Recognition of a PqqD family chaperone by a nanobody

The starting design is a nanobody of 117 residues, and it has no well-defined modelled position on its target, a PqqD family peptide modification chaperone from an Actinomycetes bacterium. Every structure and every change in binding described here is computed, and none is measured.

The target sequence, which may be one domain of the protein: MNTWKADDIPAASRQAAVAGEYGRYALLNLGDLAAPPLILRDTAGQLWELIDGRRTVSELVGVVADLFGVEAEDVEGRVVEFLGELEALGLVSAA

The starting nanobody: QVQLAESGGGLVQPGGSLRLSCSASGGLSDFNFLGWYRQAPGKQRELVASIIDLGGPFTNYADSVKGRFTISRDNVEKRVYLEMNNLKPEDTAVYYCNAKSIRGNYWGQGTQVTVSS

Folding the sequences together gives this model.
Amino acid sequence: MNTWKADDIPAASRQAAVAGEYGRYALLNLGDLAAPPLILRDTAGQLWELIDGRRTVSELVGVVADLFGVEAEDVEGRVVEFLGELEALGLVSAA
Amino acid sequence: QVQLAESGGGLVQPGGSLRLSCSASGGLSDFNFLGWYRQAPGKQRELVASIIDLGGPFTNYADSVKGRFTISRDNVEKRVYLEMNNLKPEDTAVYYCNAKSIRGNYWGQGTQVTVSS
Repeated sequence: MNTWKADDIPAASRQAAVAGEYGRYALLNLGDLAAPPLILRDTAGQLWELIDGRRTVSELVGVVADLFGVEAEDVEGRVVEFLGELEALGLVSAA
Repeated sequence: QVQLAESGGGLVQPGGSLRLSCSASGGLSDFNFLGWYRQAPGKQRELVASIIDLGGPFTNYADSVKGRFTISRDNVEKRVYLEMNNLKPEDTAVYYCNAKSIRGNYWGQGTQVTVSS
């Protein structure tokens, strides 16, 4: 599942239903109704807000690094892993 | 409206050990970044160690402290720790606890660590 590259543009899947408010989201894959909703809060919720179909993975990593005041190298692996987890749940795909 | 308090600093000989502790009013569960920074006299504040929780925790360390320092957290006791081993004179600094979330960026007042013969 290490398919995300720096120039890829992640976006919410067409089958993702989103409910929630600032910083706290429930995401549901409408193509897999047996699965429970995924709850994203705090920084994970902020990451979800940044997945807007207009940012590359590299840009997304940069925004996260700036938010926490750390180097891109410090967070890149986790960000890519986060995208992979959402992709595996059918909630995110490459635009 | 979160307050952080550090403790555990002090004077120690080279090669010695200290354990810093940071408590958070209201707990740690809302923070996706927990970190220790240090600032030596005349130098800029630098990140020493951090825990980032984005669907699971991971840690990062400054090269100068890898293998000697360990960051950890205890969500039940609402504390962040920095275990500091094999201390060197260049580790002398004021150490600050930092916590970041969607609600803000919070700092403690700092605790002095002095490594001297």

Residues are numbered sequentially along each chain, without an antibody numbering scheme. All swaps are in the binder, and each mutant is made from and compared with the incumbent, the best design so far.

The first mutant, D30→Y/P57→Y/R103→G, alters all three binding loops at positions with no assignable contacts. It yields a binder predicted to grip the target less firmly than the incumbent. Adding aromatic rings and removing charges leaves the pose unsettled, so no contact explains the loss.

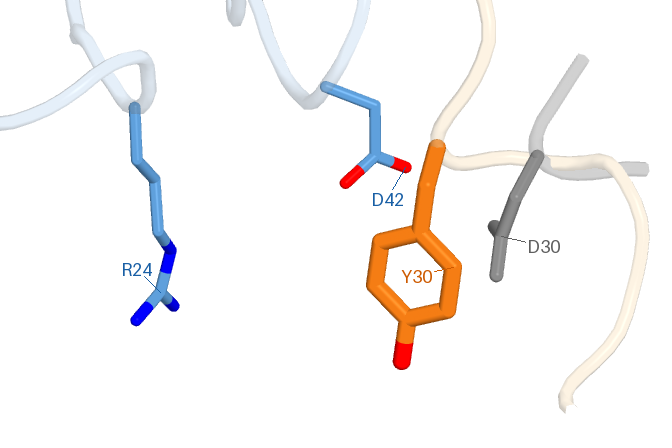
D30→Y near target R24 and D42, with the old side chain in gray, the new one in orange and target residues in blue. Here and below, any dashes link polar atoms that lie close in one sampled model; the description keeps to bonds found in a majority of the models.

I52→T puts a small hydroxyl-bearing side chain in place of a CDR2 isoleucine with no known partner. Predicted binding worsens. The mutant also lacks a reliable pose, and the lost hydrocarbon surface is only a possible cause.

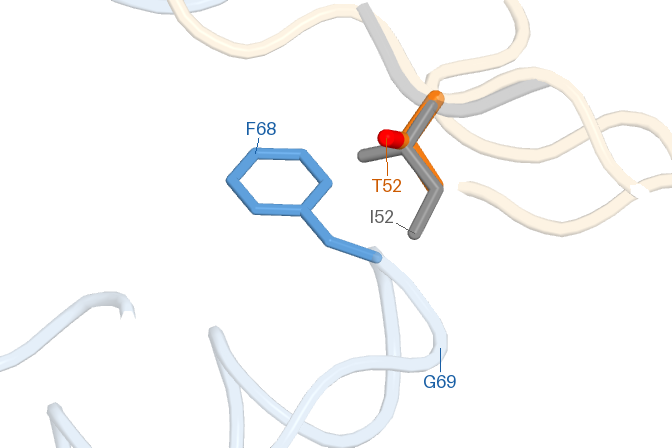
I52→T near target F68 and G69, with the old binder laid onto the new pose.

N32→F/P57→I/I102→V places hydrophobic side chains at a position in each loop, none with established contacts. The computed effect is to weaken binding. No dependable interface appears, and the swaps cannot be judged separately.

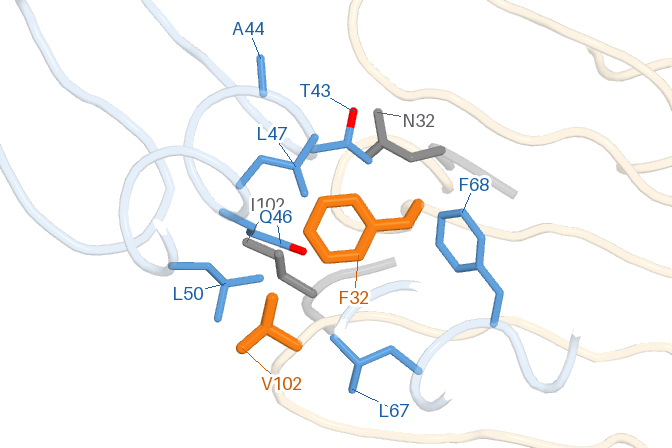
N32→F and I102→V with target T43, A44, Q46, L47, L67 and F68.

N32→T/L54→D/F58→N changes a CDR1 amide and makes two hydrophobic CDR2 positions polar, again with no starting contacts to go by. This variant probably binds worse, according to the prediction. Its placement stays uncertain, leaving the cause open.

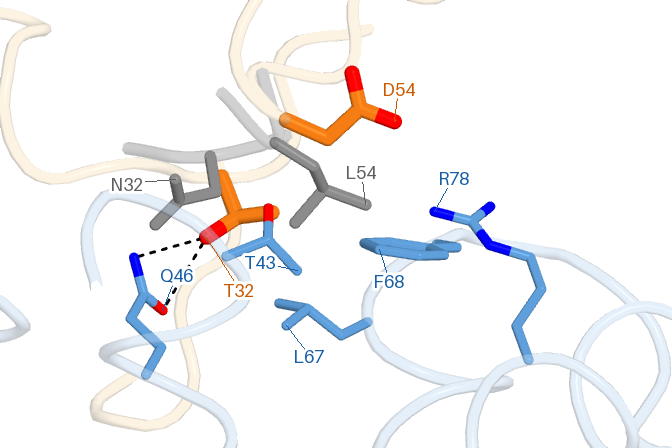
L54→D and N32→T near target T43, F68 and R78, with the old binder laid onto the new pose.

L54→W enlarges a CDR2 leucine, as yet without a defined partner, to an indole. The predicted verdict is worsened binding. The larger ring does not settle the nanobody on the target, and the starting design remains the incumbent.

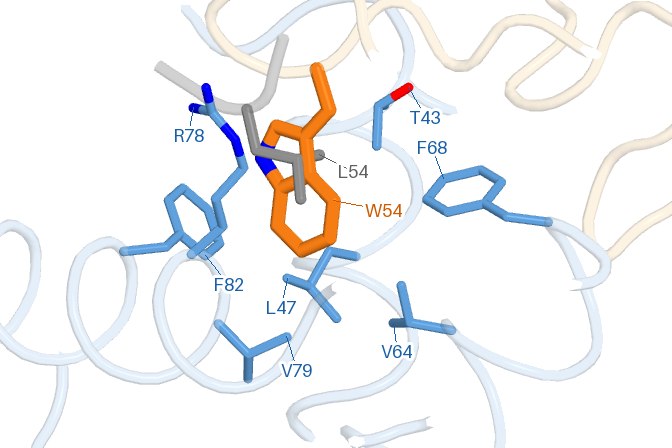
L54→W among target T43, L47, V64, F68, R78, V79 and F82.

N32→D/F58→V/I102→L adds a charge in CDR1, shrinks a CDR2 side chain and shifts a branch in CDR3, all at positions without assignable contacts. The variant is predicted to bind better and becomes the incumbent.

A defined interface now appears. Binder D32 hydrogen-bonds to target T43, including its backbone, and lies against T43 and F68, despite the like charge of target D42 nearby. Binder V58 rests on target R78, and binder L102 meets target D42, Q46 and L67. A carboxylate is a good acceptor for backbone and hydroxyl donors, which may help fix the pose, but the gain belongs to the three swaps together.

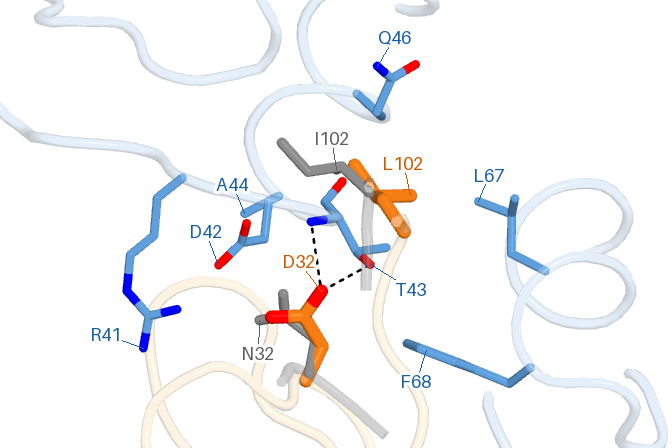
N32→D and I102→L with target R41, D42, T43, Q46, L67 and F68.

S29→A/D32→N/F33→M reworks CDR1. Binder S29 has no lasting contact, D32 bonds to target T43, and F33 lies against target F68 and V70. The mutant is expected to grip far less firmly than the incumbent, and its pose is no longer defined. Losing the carboxylate, the aromatic ring or both could account for this.

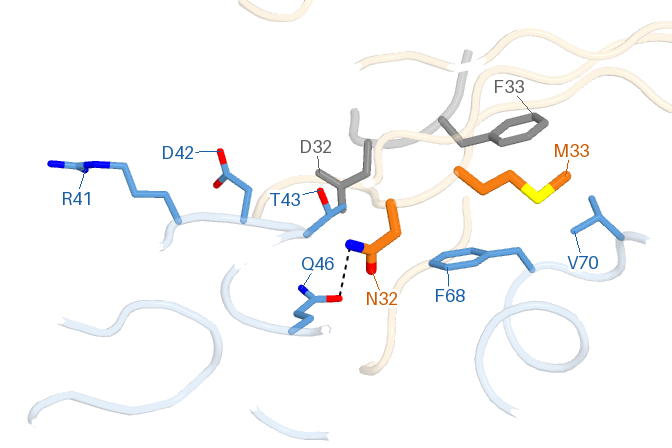
D32→N and F33→M with target D42, T43, F68 and V70.

L54→W is now made in the docked incumbent, where the leucine touches target T43, A44, R78 and V79 and its backbone bonds to R78. Predicted binding worsens sharply, and the model cannot place the mutant reliably. In this version of the loop, the indole may be hard to accommodate without disturbing the hold on R78.

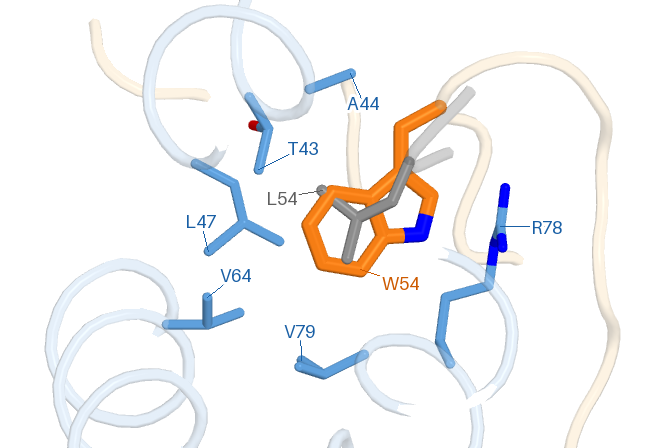
L54→W with target T43, A44, L47, V64, R78 and V79.

F33→Y adds a hydroxyl to the CDR1 ring that rests on target F68 and V70. The predicted effect is to weaken binding, and the pose becomes uncertain. Both partners are nonpolar, so the hydroxyl may give up water without finding a hydrogen bond in return.

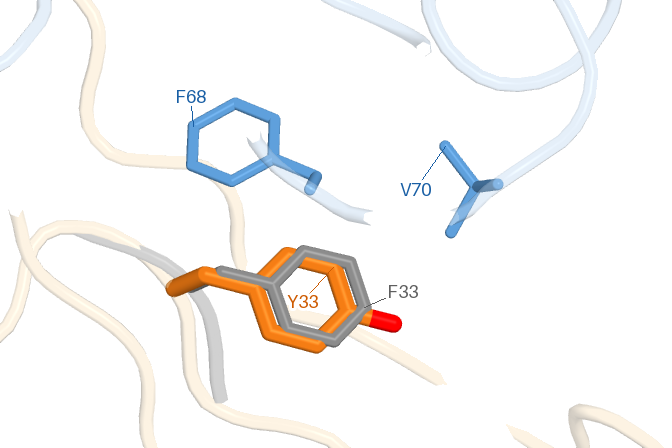
F33→Y beside target F68 and V70.

L54→R/G55→Q/V58→Q makes CDR2 more polar. Binder L54 sits among target T43, A44, R78 and V79, G55 grazes A44, R78 and F82, and V58 leans on R78. The variant probably binds far worse, as modelled, and has no stable placement. An arginine in a largely nonpolar site beside target R78 is a plausible cause, although the glutamines may contribute.

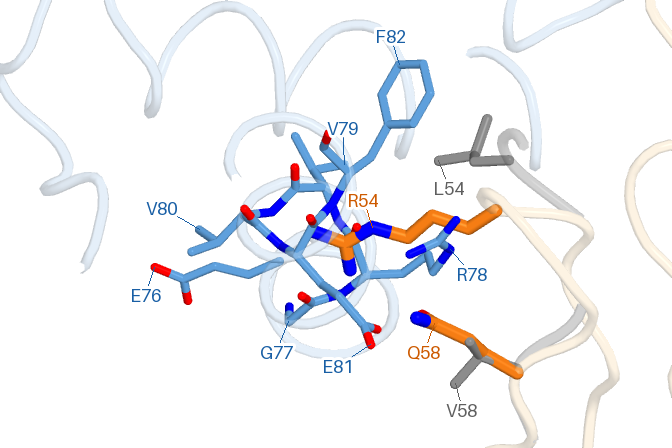
L54→R and V58→Q near target R78, V79, E81 and F82, with the variant laid onto the earlier design's pose.

K100→S shortens a CDR3 lysine that lies along target F68 and hydrogen-bonds to its backbone. The computed verdict is greatly worsened binding, with the pose lost. Lysine offers a long hydrocarbon stem and a donor at its tip, and serine is probably too short to do either job.

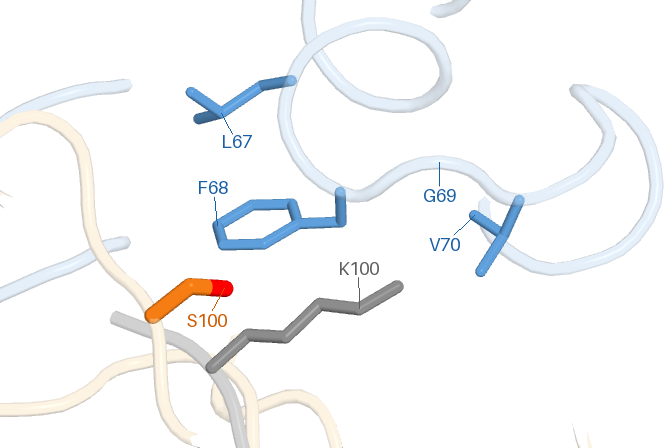
K100→S with target L67, F68, G69 and V70.

G56→R adds a long cationic side chain to a CDR2 glycine whose backbone bonds to target R78. The variant is predicted to bind better and is carried forward. R56 keeps that bond and forms salt bridges with target E81 and E85, while binder I52 gains a backbone bond to R78. The two glutamates lie a helical turn apart on the same face, and pairing with them seems to outweigh the nearby positive charge of R78.

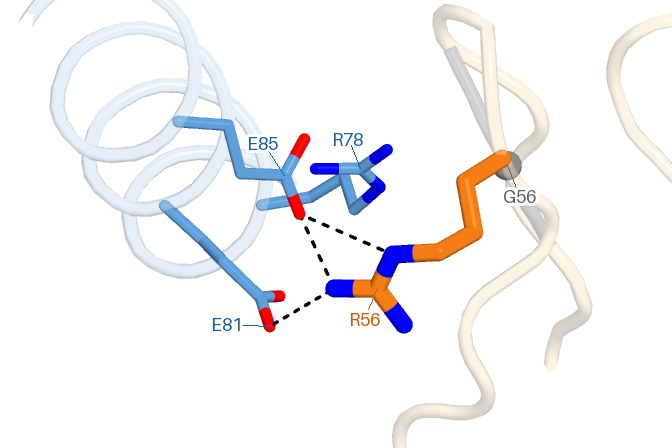
G56→R with target R78, E81 and E85.

V58→F restores the original ring at a CDR2 position where valine rests on target R78. It yields a binder predicted to grip less firmly than the incumbent. F58 still touches R78, but binder I52 loses its backbone bond to that residue and binder L54 loses contact with target V79. The extra bulk appears to shift the loop, costing contacts elsewhere.

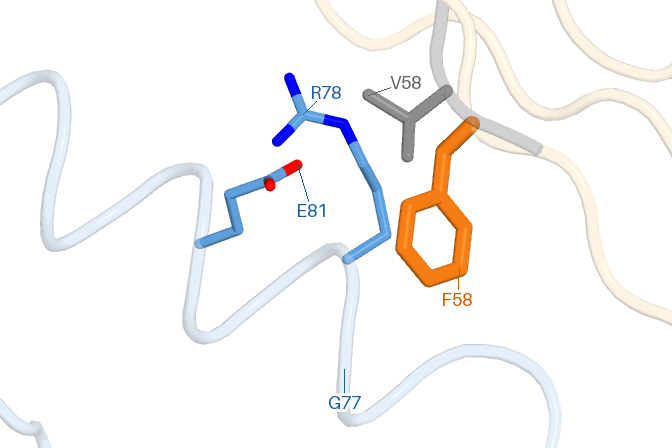
V58→F with target G77, R78 and E81.

D32→L replaces the CDR1 carboxylate that bonds to target T43, touches F68 and sits near D42. Predicted binding worsens greatly, and no reliable pose remains. Leucine is similar in shape and removes the repulsion from D42, but its side chain cannot accept hydrogen bonds. The bonds to T43 are therefore likely worth more than the repulsion costs.

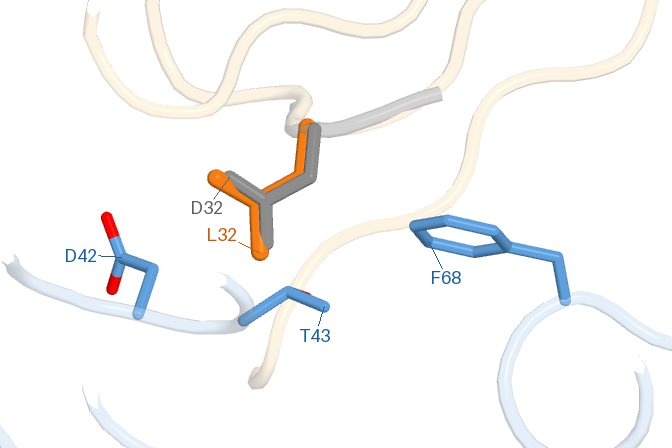
D32→L near target D42, T43 and F68, with the variant laid onto the earlier design's pose.

S29→N/L54→R/V58→I changes a serine that brushes target R41, a leucine seated among T43, A44, R78, V79 and F82, and the valine on R78. The computed effect is to weaken binding severely, leaving the placement undefined. This mutant shares L54→R with an earlier large loss, which casts suspicion on a charge at that site without isolating it.

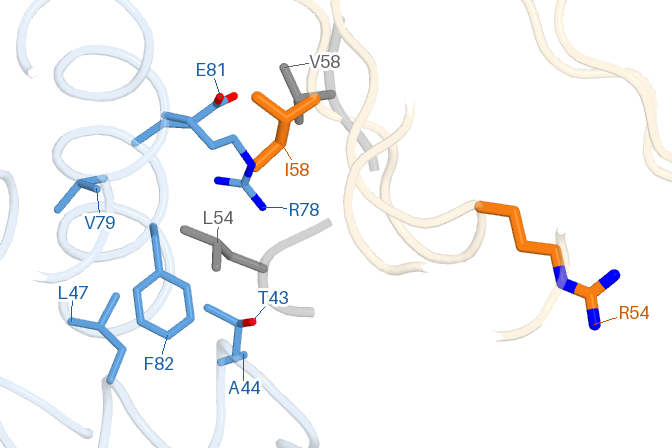
L54→R and V58→I near target A44, L47, R78, V79 and F82, with the variant laid onto the earlier design's pose.

G55→N gives an amide to a CDR2 glycine that only skims target A44. By prediction, the variant probably binds better, and it becomes the incumbent. N55 hydrogen-bonds to target R78 and E85 and lies against F82. An amide both donates and accepts, which suits a place between opposite charges. The loop's other contacts change too: binder I52 reaches target F68, while binder L54 gives up its backbone bond to R78 and its contact with V79.

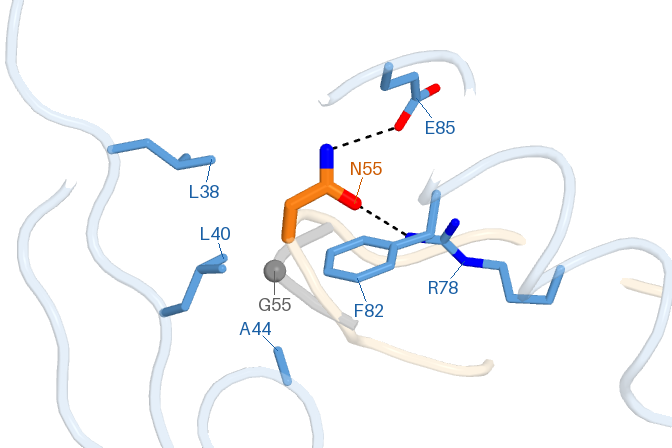
G55→N with target L38, A44, R78, F82 and E85.

L54→W is made in this incumbent, whose leucine touches target T43, A44, R78 and F82. The predicted verdict is improved binding, and the swap is kept. W54 hydrogen-bonds to target T43 and fills a pocket lined by target A44, L47, V64, F68, R78, V79 and F82. Binder N55 gains contact with target L38, binder L102 gains a backbone bond to target D42, and binder D32 trades contact with F68 for D42.

Only N55 and R56 distinguish this background from the one in which the same swap brings a large predicted loss. Their polar bonds may hold the loop so that the indole can enter the pocket, though their separate roles are untested.

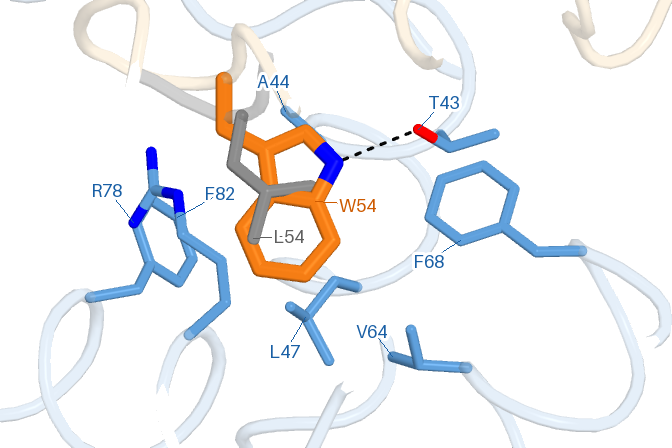
L54→W with target T43, A44, L47, V64, F68, R78 and F82.

D32→Y/R56→H/K100→I replaces the aspartate bonded to target T43, the arginine paired with E81 and E85, and the lysine bonded to the backbone of F68. The variant is predicted to bind far worse and cannot be placed with confidence. Each swap removes a charged group that makes polar contacts, so any or all could be responsible.

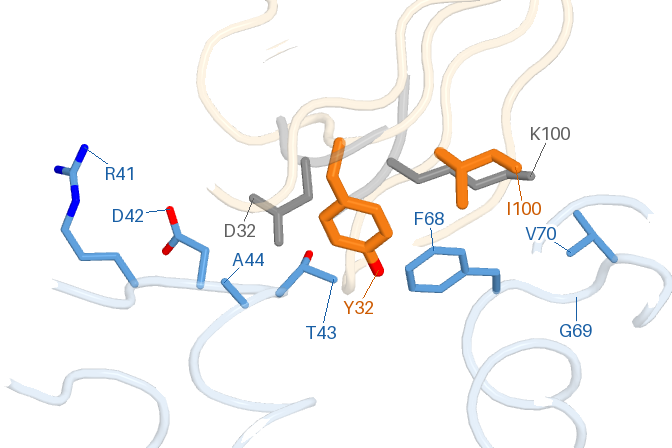
D32→Y and K100→I with target D42, T43, F68, G69 and V70.

The best design overall carries N32→D/L54→W/G55→N/G56→R/F58→V/I102→L. It has a well-defined modelled interface and is predicted to bind far better than the start.

Its sequence: QVQLAESGGGLVQPGGSLRLSCSASGGLSDFDFLGWYRQAPGKQRELVASIIDWNRPVTNYADSVKGRFTISRDNVEKRVYLEMNNLKPEDTAVYYCNAKSLRGNYWGQGTQVTVSS

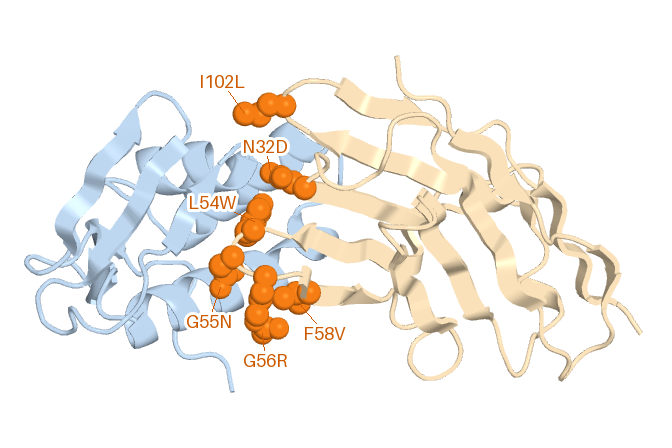
The whole final complex, with the target in pale blue, the binder in pale orange and the side chains that differ from the start as orange spheres.

Against this target, the predictions favor a large nonpolar anchor surrounded by well-matched polar groups. Tryptophan at binder position 54 fills the pocket around target L47, V64, F68, V79 and F82, but it is favored only with N55 and R56 in place. The amide at 55 links target R78 and E85, and the cation at 56 pairs with E81 and E85. Compact valine at 58 suits the surface of R78, which the CDR2 backbone also binds through I52 and R56.

Elsewhere the predictions favor aspartate at binder 32 to bond with target T43, phenylalanine at 33 against target F68 and V70, and lysine at 100 to reach the F68 backbone. Leucine at 102 covers target D42, T43 and Q46, although its contribution is never isolated. The framework also takes part, with binder L47 and N60 meeting target D74.

The predictions disfavor leucine at 32, a hydroxyl on the ring at 33, serine in place of the long lysine at 100 and an aromatic ring at 58. Charge at 54 also looks unfavorable, though it appears only alongside other swaps. A bulky side chain that fares poorly in one background can be worth testing again once its neighbors have changed.